A protein surface that mixes greasy side chains with charged ones poses a double problem: a binder must cover the hydrocarbon closely without burying a polar group that has no partner. The site here, formed by helices and loops of a bacterial DUF4904 domain-containing protein, was of this kind, and the binder was a nanobody. All structures were computed, and every change in binding reflects a prediction model's assessment of the interface, not a measurement.

Target: MNRDEMVSVAESYITGLGSGDFSDVPFAEDVSYESPLTPRLQGREAIDFLSGLFPLMRGSEILQHIVEGEYIASLFILHTPNGKTHVFDKFRVVQGKLKEINPYYDPTVLNEAVRSL

Starting nanobody: EVQLQESGGGLVQAGGSLRLSCAASGRTSSALAEGWFRQAPGKEREFVAEIVLFGSTTYYADSVKGRFTISRDNAKNTVYLQMNSLKPEDTAVYYCAARPSLGPNGLYWGQGTQVTVSS

Predicted structure:
């Protein structure tokens, strides 16, 4: 895949997350999600976890993409009612599908937002 | 749909310890928040402890701070409540709860497990 095609896949995810809609995101069937704050989640479990955050999402702002081989690292902002969070996310794109998602971010806003019990 | 099953309740002497477990199963094994509540006879259900984002942060009711510890085994998708220095006033049915999504109707409850602390 060329750079523009890889960027398009990553942007579909970032935009989908910010808008609360993954309909146009080409997830691999065995997509994995892992961050310092989560275990490794795969497939439907990964998508369900991320979709569970949709009620917090108030948009996204893409700042930069860095492409190397089948990997893309993207810097973006997620907006929530409680503030914004800068995210640096490593993606792996294989055959036009999003295969791996590994974000890094300050969890403070998310931790406060998910406390619900 | 998430199904929660508590275990580990029983009878214990005051000053003793007990560990409760809550195993989750169903469409999603992930939860944004998980926790424990308890209900003594004739009283309202009260918050005990909460763990969020797979263990990144914990919260406790003042009445159990320093005595109870909530934890999670992410590989087993199981939440634990370690209860130390138990008192007769800790006697209650303990319920686990999970919230896999922040949307409405996203809160699920287990059936409860009895903890009885004798003097």

Numbering runs sequentially along each chain, with no antibody scheme. Swaps always refer to the binder, and each variant was compared with its parent, the best design up to that point. At the start, CDR2 stretched from the target's Thr38 and Pro39 to its Asn111 and Arg115, with CDR1 near target Phe49 and CDR3 near target Pro55 and Ser116.

The first variant was R99K, in CDR3, where arginine had rested against target Ser116 and hydrogen-bonded to it. Predicted binding was essentially unchanged, and the starting design remained the parent. Lysine kept the contact but not the hydrogen bond, suggesting that this bond contributed little.

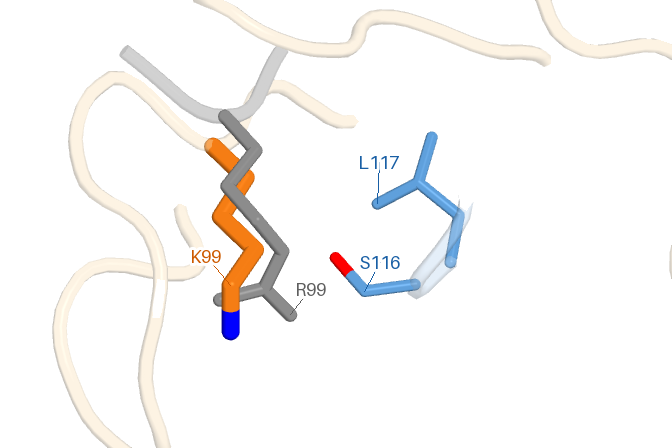
R99K beside target Ser116 and Leu117, with the old side chain in gray, the new one in orange and target residues in blue. Only one of the repeated predictions is pictured each time, with dashes for its possible hydrogen bonds; the text goes by what most predictions agree on, which may be fewer bonds.

V52I lengthened a CDR2 side chain that touched target Val114. This variant was predicted to bind about as tightly as the parent and was not kept. Isoleucine also reached target Asn111, but binder Ser56 lost its hydrogen bond to that residue, so gain and loss may have cancelled.

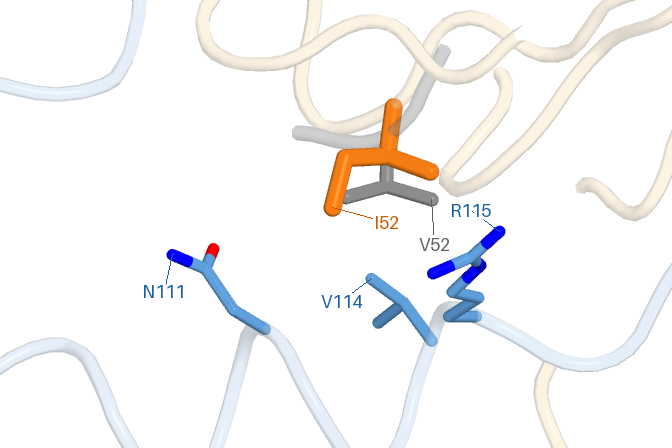
V52I with target Asn111, Val114 and Arg115.

A97W/R99N/P100A/S101N rewrote much of CDR3. Besides Arg99's bond to target Ser116, the old residues offered only glancing contacts: Ala97 with target Leu117, and Pro100 and Ser101 with target Gly52. The swaps were predicted to weaken binding and were dropped. The model could not place this variant reliably, leaving no contacts to explain the result.

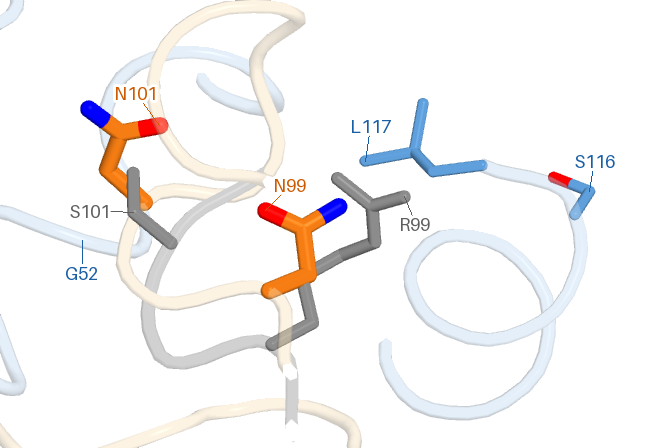
R99N and S101N with target Gly52, Ser116 and Leu117.

In T28S/E34V/G35D/T57I, Thr28 had grazed target Asp48, Glu34 and Gly35 had grazed target Leu117, and Thr57 had hydrogen-bonded to target Asn111. Binding was predicted to be far weaker, and the parent stayed. No dependable complex emerged. Position 35 generally faces into a nanobody's core, where aspartate would be costly, but no swap could be singled out.

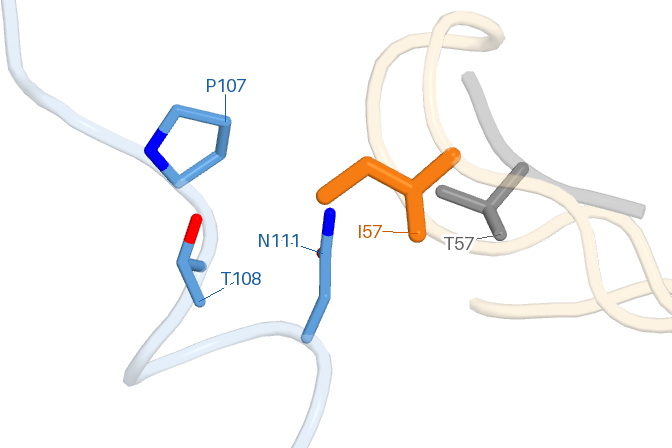
T57I with target Pro107, Thr108 and Asn111.

S30P/V52I/F54I/R99K combined two earlier swaps, at the contacts with target Val114 and Ser116, with two new ones. Ser30 had only brushed target Leu41 and Phe49, while Phe54 lay against both and against target Thr38 and Pro39. The set was predicted to strengthen binding greatly and became the parent.

The nanobody shifted on the target. Pro30 settled against target Leu41 and Phe49, and Ile54 moved among target Phe49, Leu53, Tyr105 and Leu110, making a backbone hydrogen bond to Tyr105. Ile52 touched target Asn111, Val114 and Arg115, and Lys99 bonded to the backbone of the latter two. Since V52I and R99K had each been neutral alone, the gain probably needed one or both new swaps, perhaps through a better fit to the nonpolar surface.

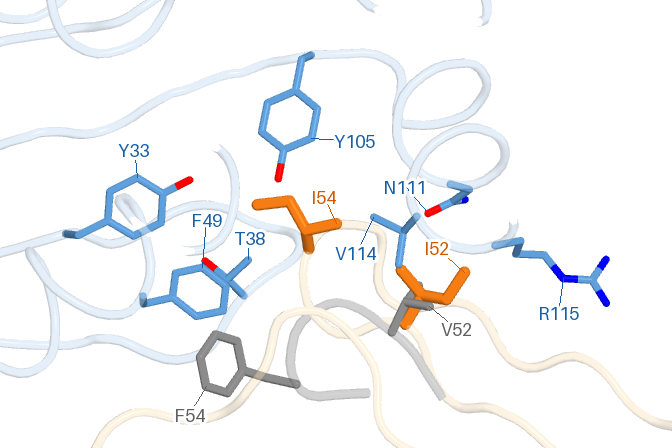
F54I and V52I near target Phe49, Tyr105, Asn111 and Val114, with the old binder laid onto the new pose.

S29R replaced a small CDR1 residue that now sat against target Glu45, Asp48 and Phe49. The variant was predicted to bind much more weakly and was set aside. Arginine touched only target Asp48, while binder Leu32 lost target Val114 and binder Ile54 lost target Tyr105. A positive charge near acidic residues looks attractive, but in this parent the long side chain apparently disturbed the wider fit.

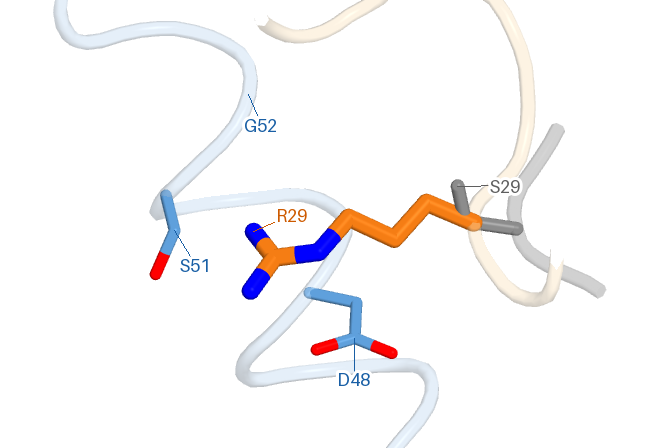
S29R near target Asp48, Ser51 and Gly52, with the old binder laid onto the new pose.

S29D/I54Y/T57V/P100G changed the same serine, along with Ile54 beside target Phe49 and Tyr105, Thr57 with its bond to target Asn111, and Pro100, which had no steady contact. A large loss of binding was predicted, so none was kept. The binding geometry was uncertain, although repulsion between Asp29 and the target's Glu45 and Asp48 was one plausible cost.

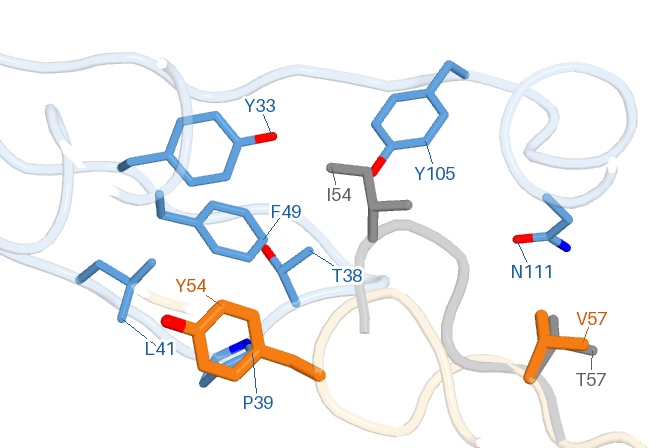
I54Y and T57V near target Thr38, Phe49, Tyr105 and Asn111, with the variant laid onto the parent's pose.

Next came T28I/L32I/I52L/T57A. Thr28 had skimmed target Glu45, and Leu32 had lain against target Phe49, Gly52, Leu53 and Val114. Ile52 had touched target Asn111, Val114 and Arg115, and Thr57 had bonded to Asn111. These swaps were predicted to weaken binding and were discarded. Ile32 and Leu52 kept their predecessors' partners, but Ala57 could not hydrogen-bond through its side chain, and binder Lys99 lost its bond to the backbone of target Arg115. Those losses may have outweighed new contacts with target Leu117.

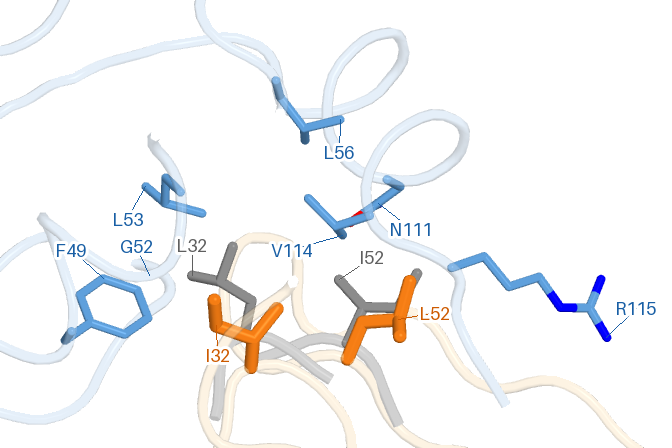
L32I and I52L with target Phe49, Leu53, Asn111, Val114 and Arg115.

A31F/I52L/I54F/S101N altered Ala31, at the fringe of target Phe49, and Ser101, which had no steady partner. It also changed Ile52 beside target Val114 and Ile54 beside target Tyr105. The variant was predicted to bind more weakly, leaving the parent in place. Phe31 and Asn101 found no lasting contacts, and Leu52 kept the same neighbours. Phe54 reached more of the target, but binder Leu32 lost target Gly52 and Leu53, so extra bulk in one loop may have displaced another.

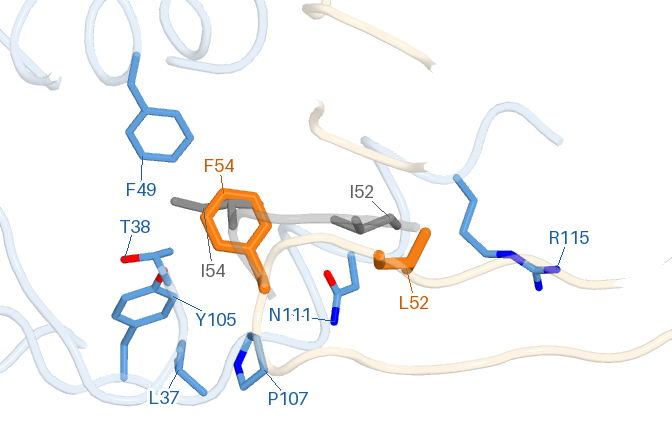
I54F and I52L with target Thr38, Phe49, Tyr105, Asn111 and Arg115.

L32Y/L53I/G55A/T57V involved Leu32, which spanned target Phe49 and Val114, and binder Leu53, which touched target Pro39 and Phe49. Gly55 had lain just within reach of target Leu37, Pro107 and Asn111, and Thr57 had bonded to Asn111. Predicted binding weakened sharply, and the variant was dropped. It had no trustworthy placement, so crowding by the added bulk remained only a guess.

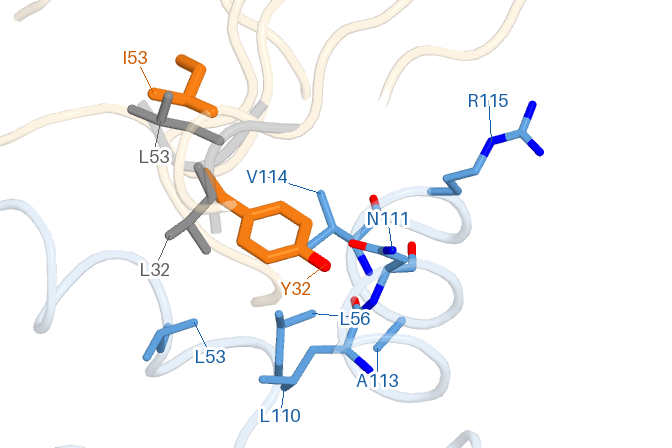
L32Y and L53I near target Leu53, Leu56, Leu110 and Val114, with the variant laid onto the parent's pose.

L53F changed only the CDR2 leucine that touched target Pro39 and Phe49. It was predicted to bind far more tightly and became the parent. The ring kept both partners and added target Thr38 and Leu41, although binder Leu32 lost target Leu53 and Val114. Here the credit belonged to one swap. A broad, flat ring probably covered this nonpolar patch better than leucine, and proline and phenylalanine are both good partners for aromatic rings.

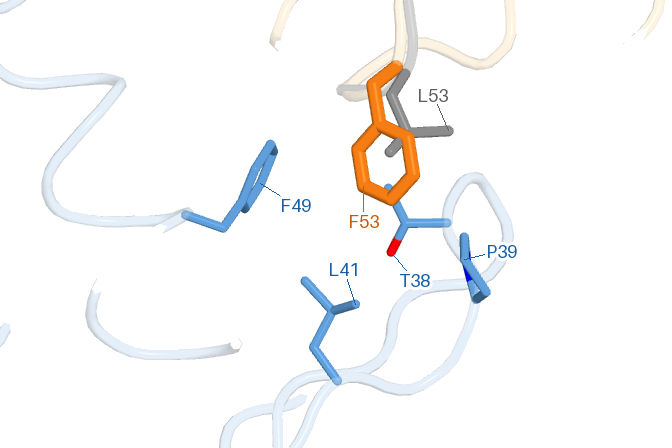
L53F with target Thr38, Pro39, Leu41 and Phe49.

S29R/E34D/I52M/P100D revisited Ser29, now against target Asp48 and Phe49, and Ile52, still against target Asn111, Val114 and Arg115. Neither Glu34 nor Pro100 had a steady contact. Together the swaps were predicted to strengthen binding, and all were carried forward.

Arg29 kept the serine's partners and hydrogen-bonded to the backbone of target Asp48. Met52 kept the same neighbours, and neither aspartate engaged the target steadily. Binder Leu32 regained target Val114, Ile54 moved its backbone bond from target Tyr105 to Asn111, and Thr57 lost its bond to Asn111. S29R alone had been predicted to do great harm in an earlier parent, so its effect seemed to depend on Phe53 or the accompanying swaps.

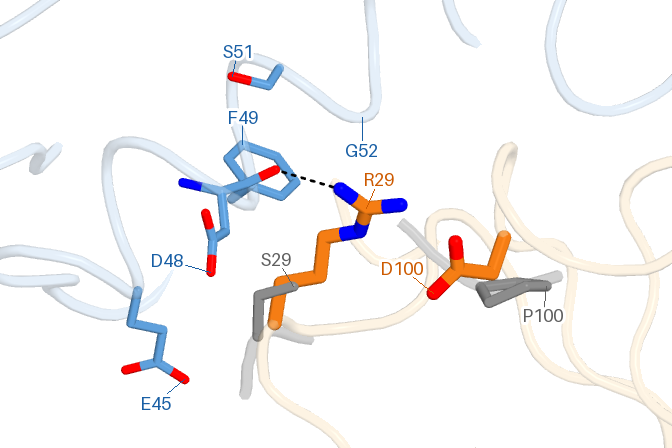
S29R and P100D with target Glu45, Asp48, Phe49, Ser51 and Gly52.

R29K/L32P/F53L/Y59A changed Arg29 at target Asp48 and Phe49, Leu32 at target Val114, Phe53 on the patch around target Pro39, and Tyr59 at target Arg115. The prediction was for much weaker binding, and the parent was retained. Lys29 touched only target Asp48, binder Leu53 kept only target Phe49, Pro32 hardly reached the target, and Ala59 had no steady partner. Losing the ring at 53 probably contributed, given its earlier effect alone.

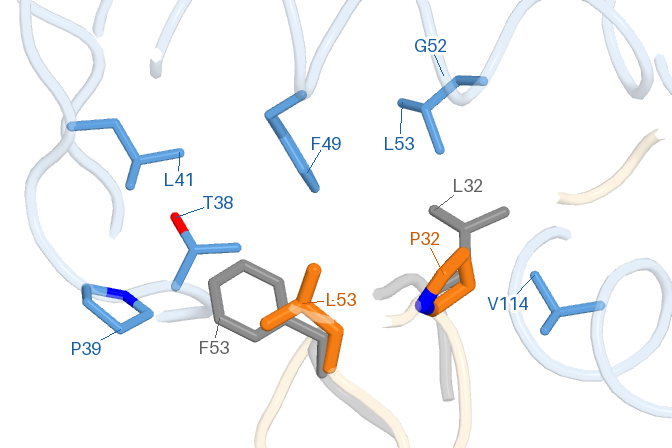
F53L and L32P with target Thr38, Pro39, Leu41, Phe49 and Val114.

L32S put a small polar residue in place of the leucine touching target Val114. This single swap was predicted to weaken binding severely and was not adopted. The model found no convincing arrangement of the complex. Leucine may both shield the target's valine and support the binder's loops, which would make it more important than its modest contact suggested.

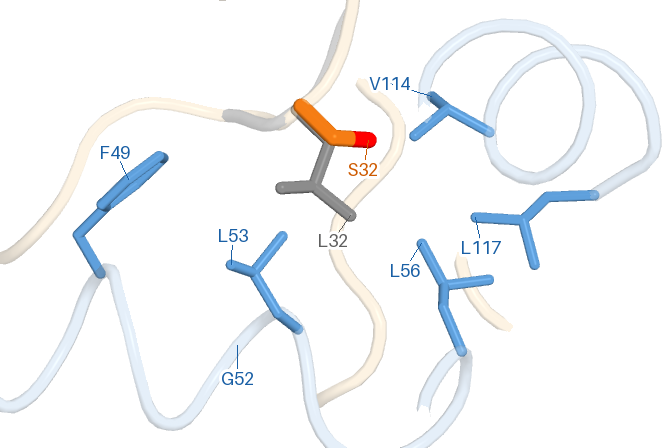
L32S near target Phe49, Leu53, Leu56 and Val114, with the variant laid onto the parent's pose.

A33F/F53W/G55V/S101T enlarged Ala33, at the edge of target Val114, and Phe53, on the patch around target Pro39. It also enlarged Gly55, whose backbone bonded to that of target Leu37, and Ser101, which bonded to the backbone of target Gly52 and touched target Pro55. The variant was predicted to bind far more weakly and was rejected. With no reliable complex, overfilling the interface was a possible but untested cause.

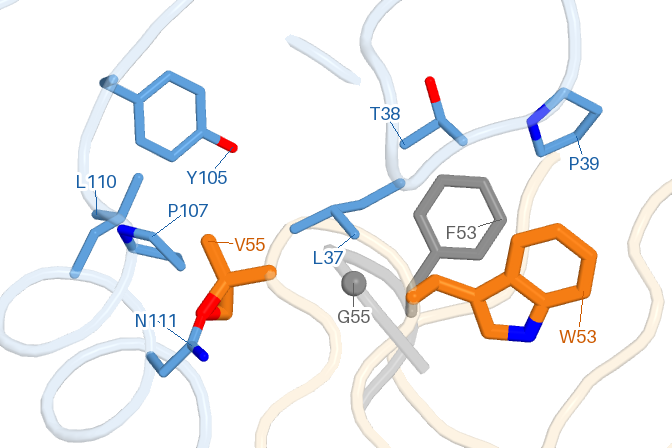
F53W and G55V with target Leu37, Thr38, Pro39, Tyr105 and Asn111.

F53V/I54V/T57S/Y59P trimmed CDR2. Phe53 had covered the patch around target Pro39, Ile54 had touched target Leu37 and Phe49, Thr57 had grazed target Asn111, and Tyr59 had leaned on target Arg115. Predicted binding fell steeply, and the parent stood. The placement was unresolved, but smaller side chains would bury less surface, and proline could distort the strand at 59.

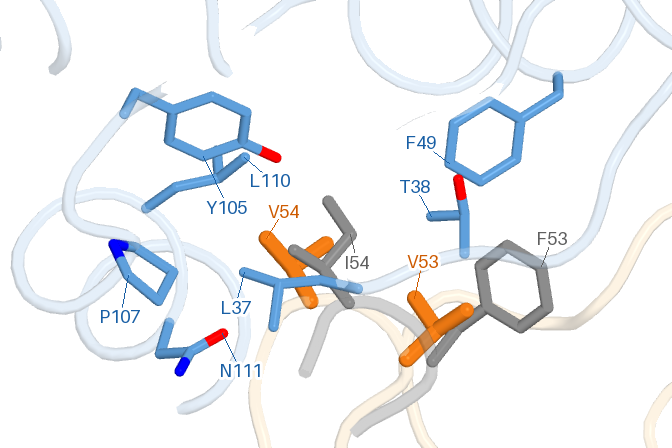
I54V and F53V with target Leu37, Thr38, Phe49, Tyr105 and Leu110.

E50R/I54P/G55Q/T57A changed Glu50, which formed a salt bridge with target Arg115, and Thr57, on the margin of target Asn111. It also replaced Ile54 and Gly55, which made backbone bonds to target Asn111 and Leu37, respectively. These swaps were predicted to weaken binding greatly and were not kept. No credible complex was obtained. Arginine facing arginine should repel, and proline lacks a backbone NH to donate, though neither effect was isolated.

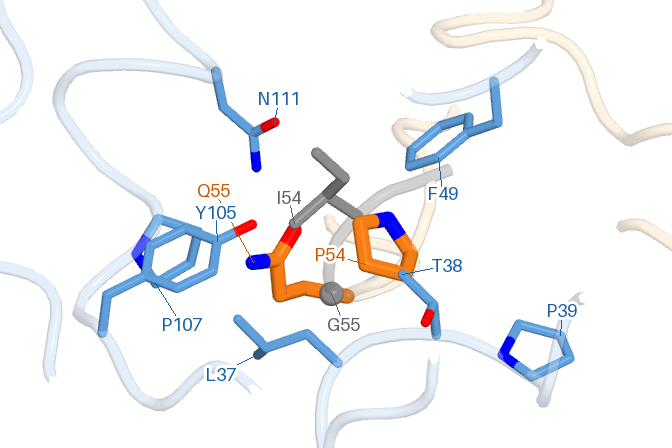
I54P and G55Q near target Leu37, Phe49, Tyr105 and Asn111, with the variant laid onto the parent's pose.

The best design overall therefore carried S29R/S30P/E34D/V52M/L53F/F54I/R99K/P100D relative to the start. It was predicted to bind far more tightly than the starting nanobody, with a confidently modelled interface.

Final nanobody: EVQLQESGGGLVQAGGSLRLSCAASGRTRPALADGWFRQAPGKEREFVAEIMFIGSTTYYADSVKGRFTISRDNAKNTVYLQMNSLKPEDTAVYYCAAKDSLGPNGLYWGQGTQVTVSS

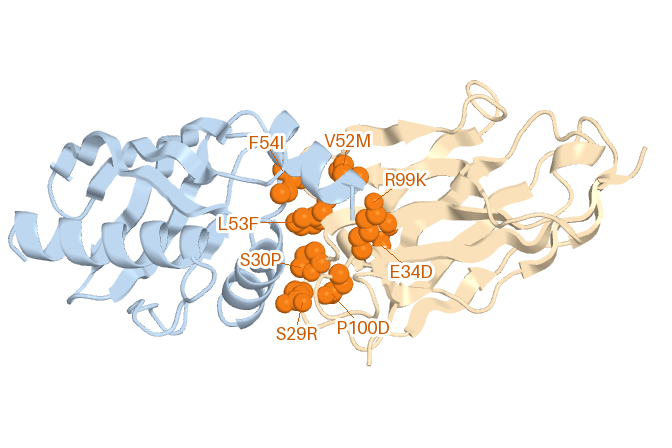
The final complex, with the target in pale blue, the binder in pale orange and side chains that differ from the start as orange spheres.

The predictions favored close nonpolar cover of the target's Thr38, Pro39, Leu41 and Phe49. The clearest evidence supported phenylalanine at binder position 53 for that patch and leucine at 32 beside target Val114. Pro30 and Ile54 added cover around target Phe49 and Met52 lay against target Val114, though these entered only in combinations.

Around this center, the favored design paired binder Glu50 and Tyr59 with target Arg115. It also hydrogen-bonded to the target's backbone through Arg29, Gly55, Lys99 and Ser101, with arginine at 29 tolerated only in the right context. The predictions argued against a small polar residue at 32 and, less directly, against shrinking the ring at 53, adding a side chain at 55 or reversing the charge at 50.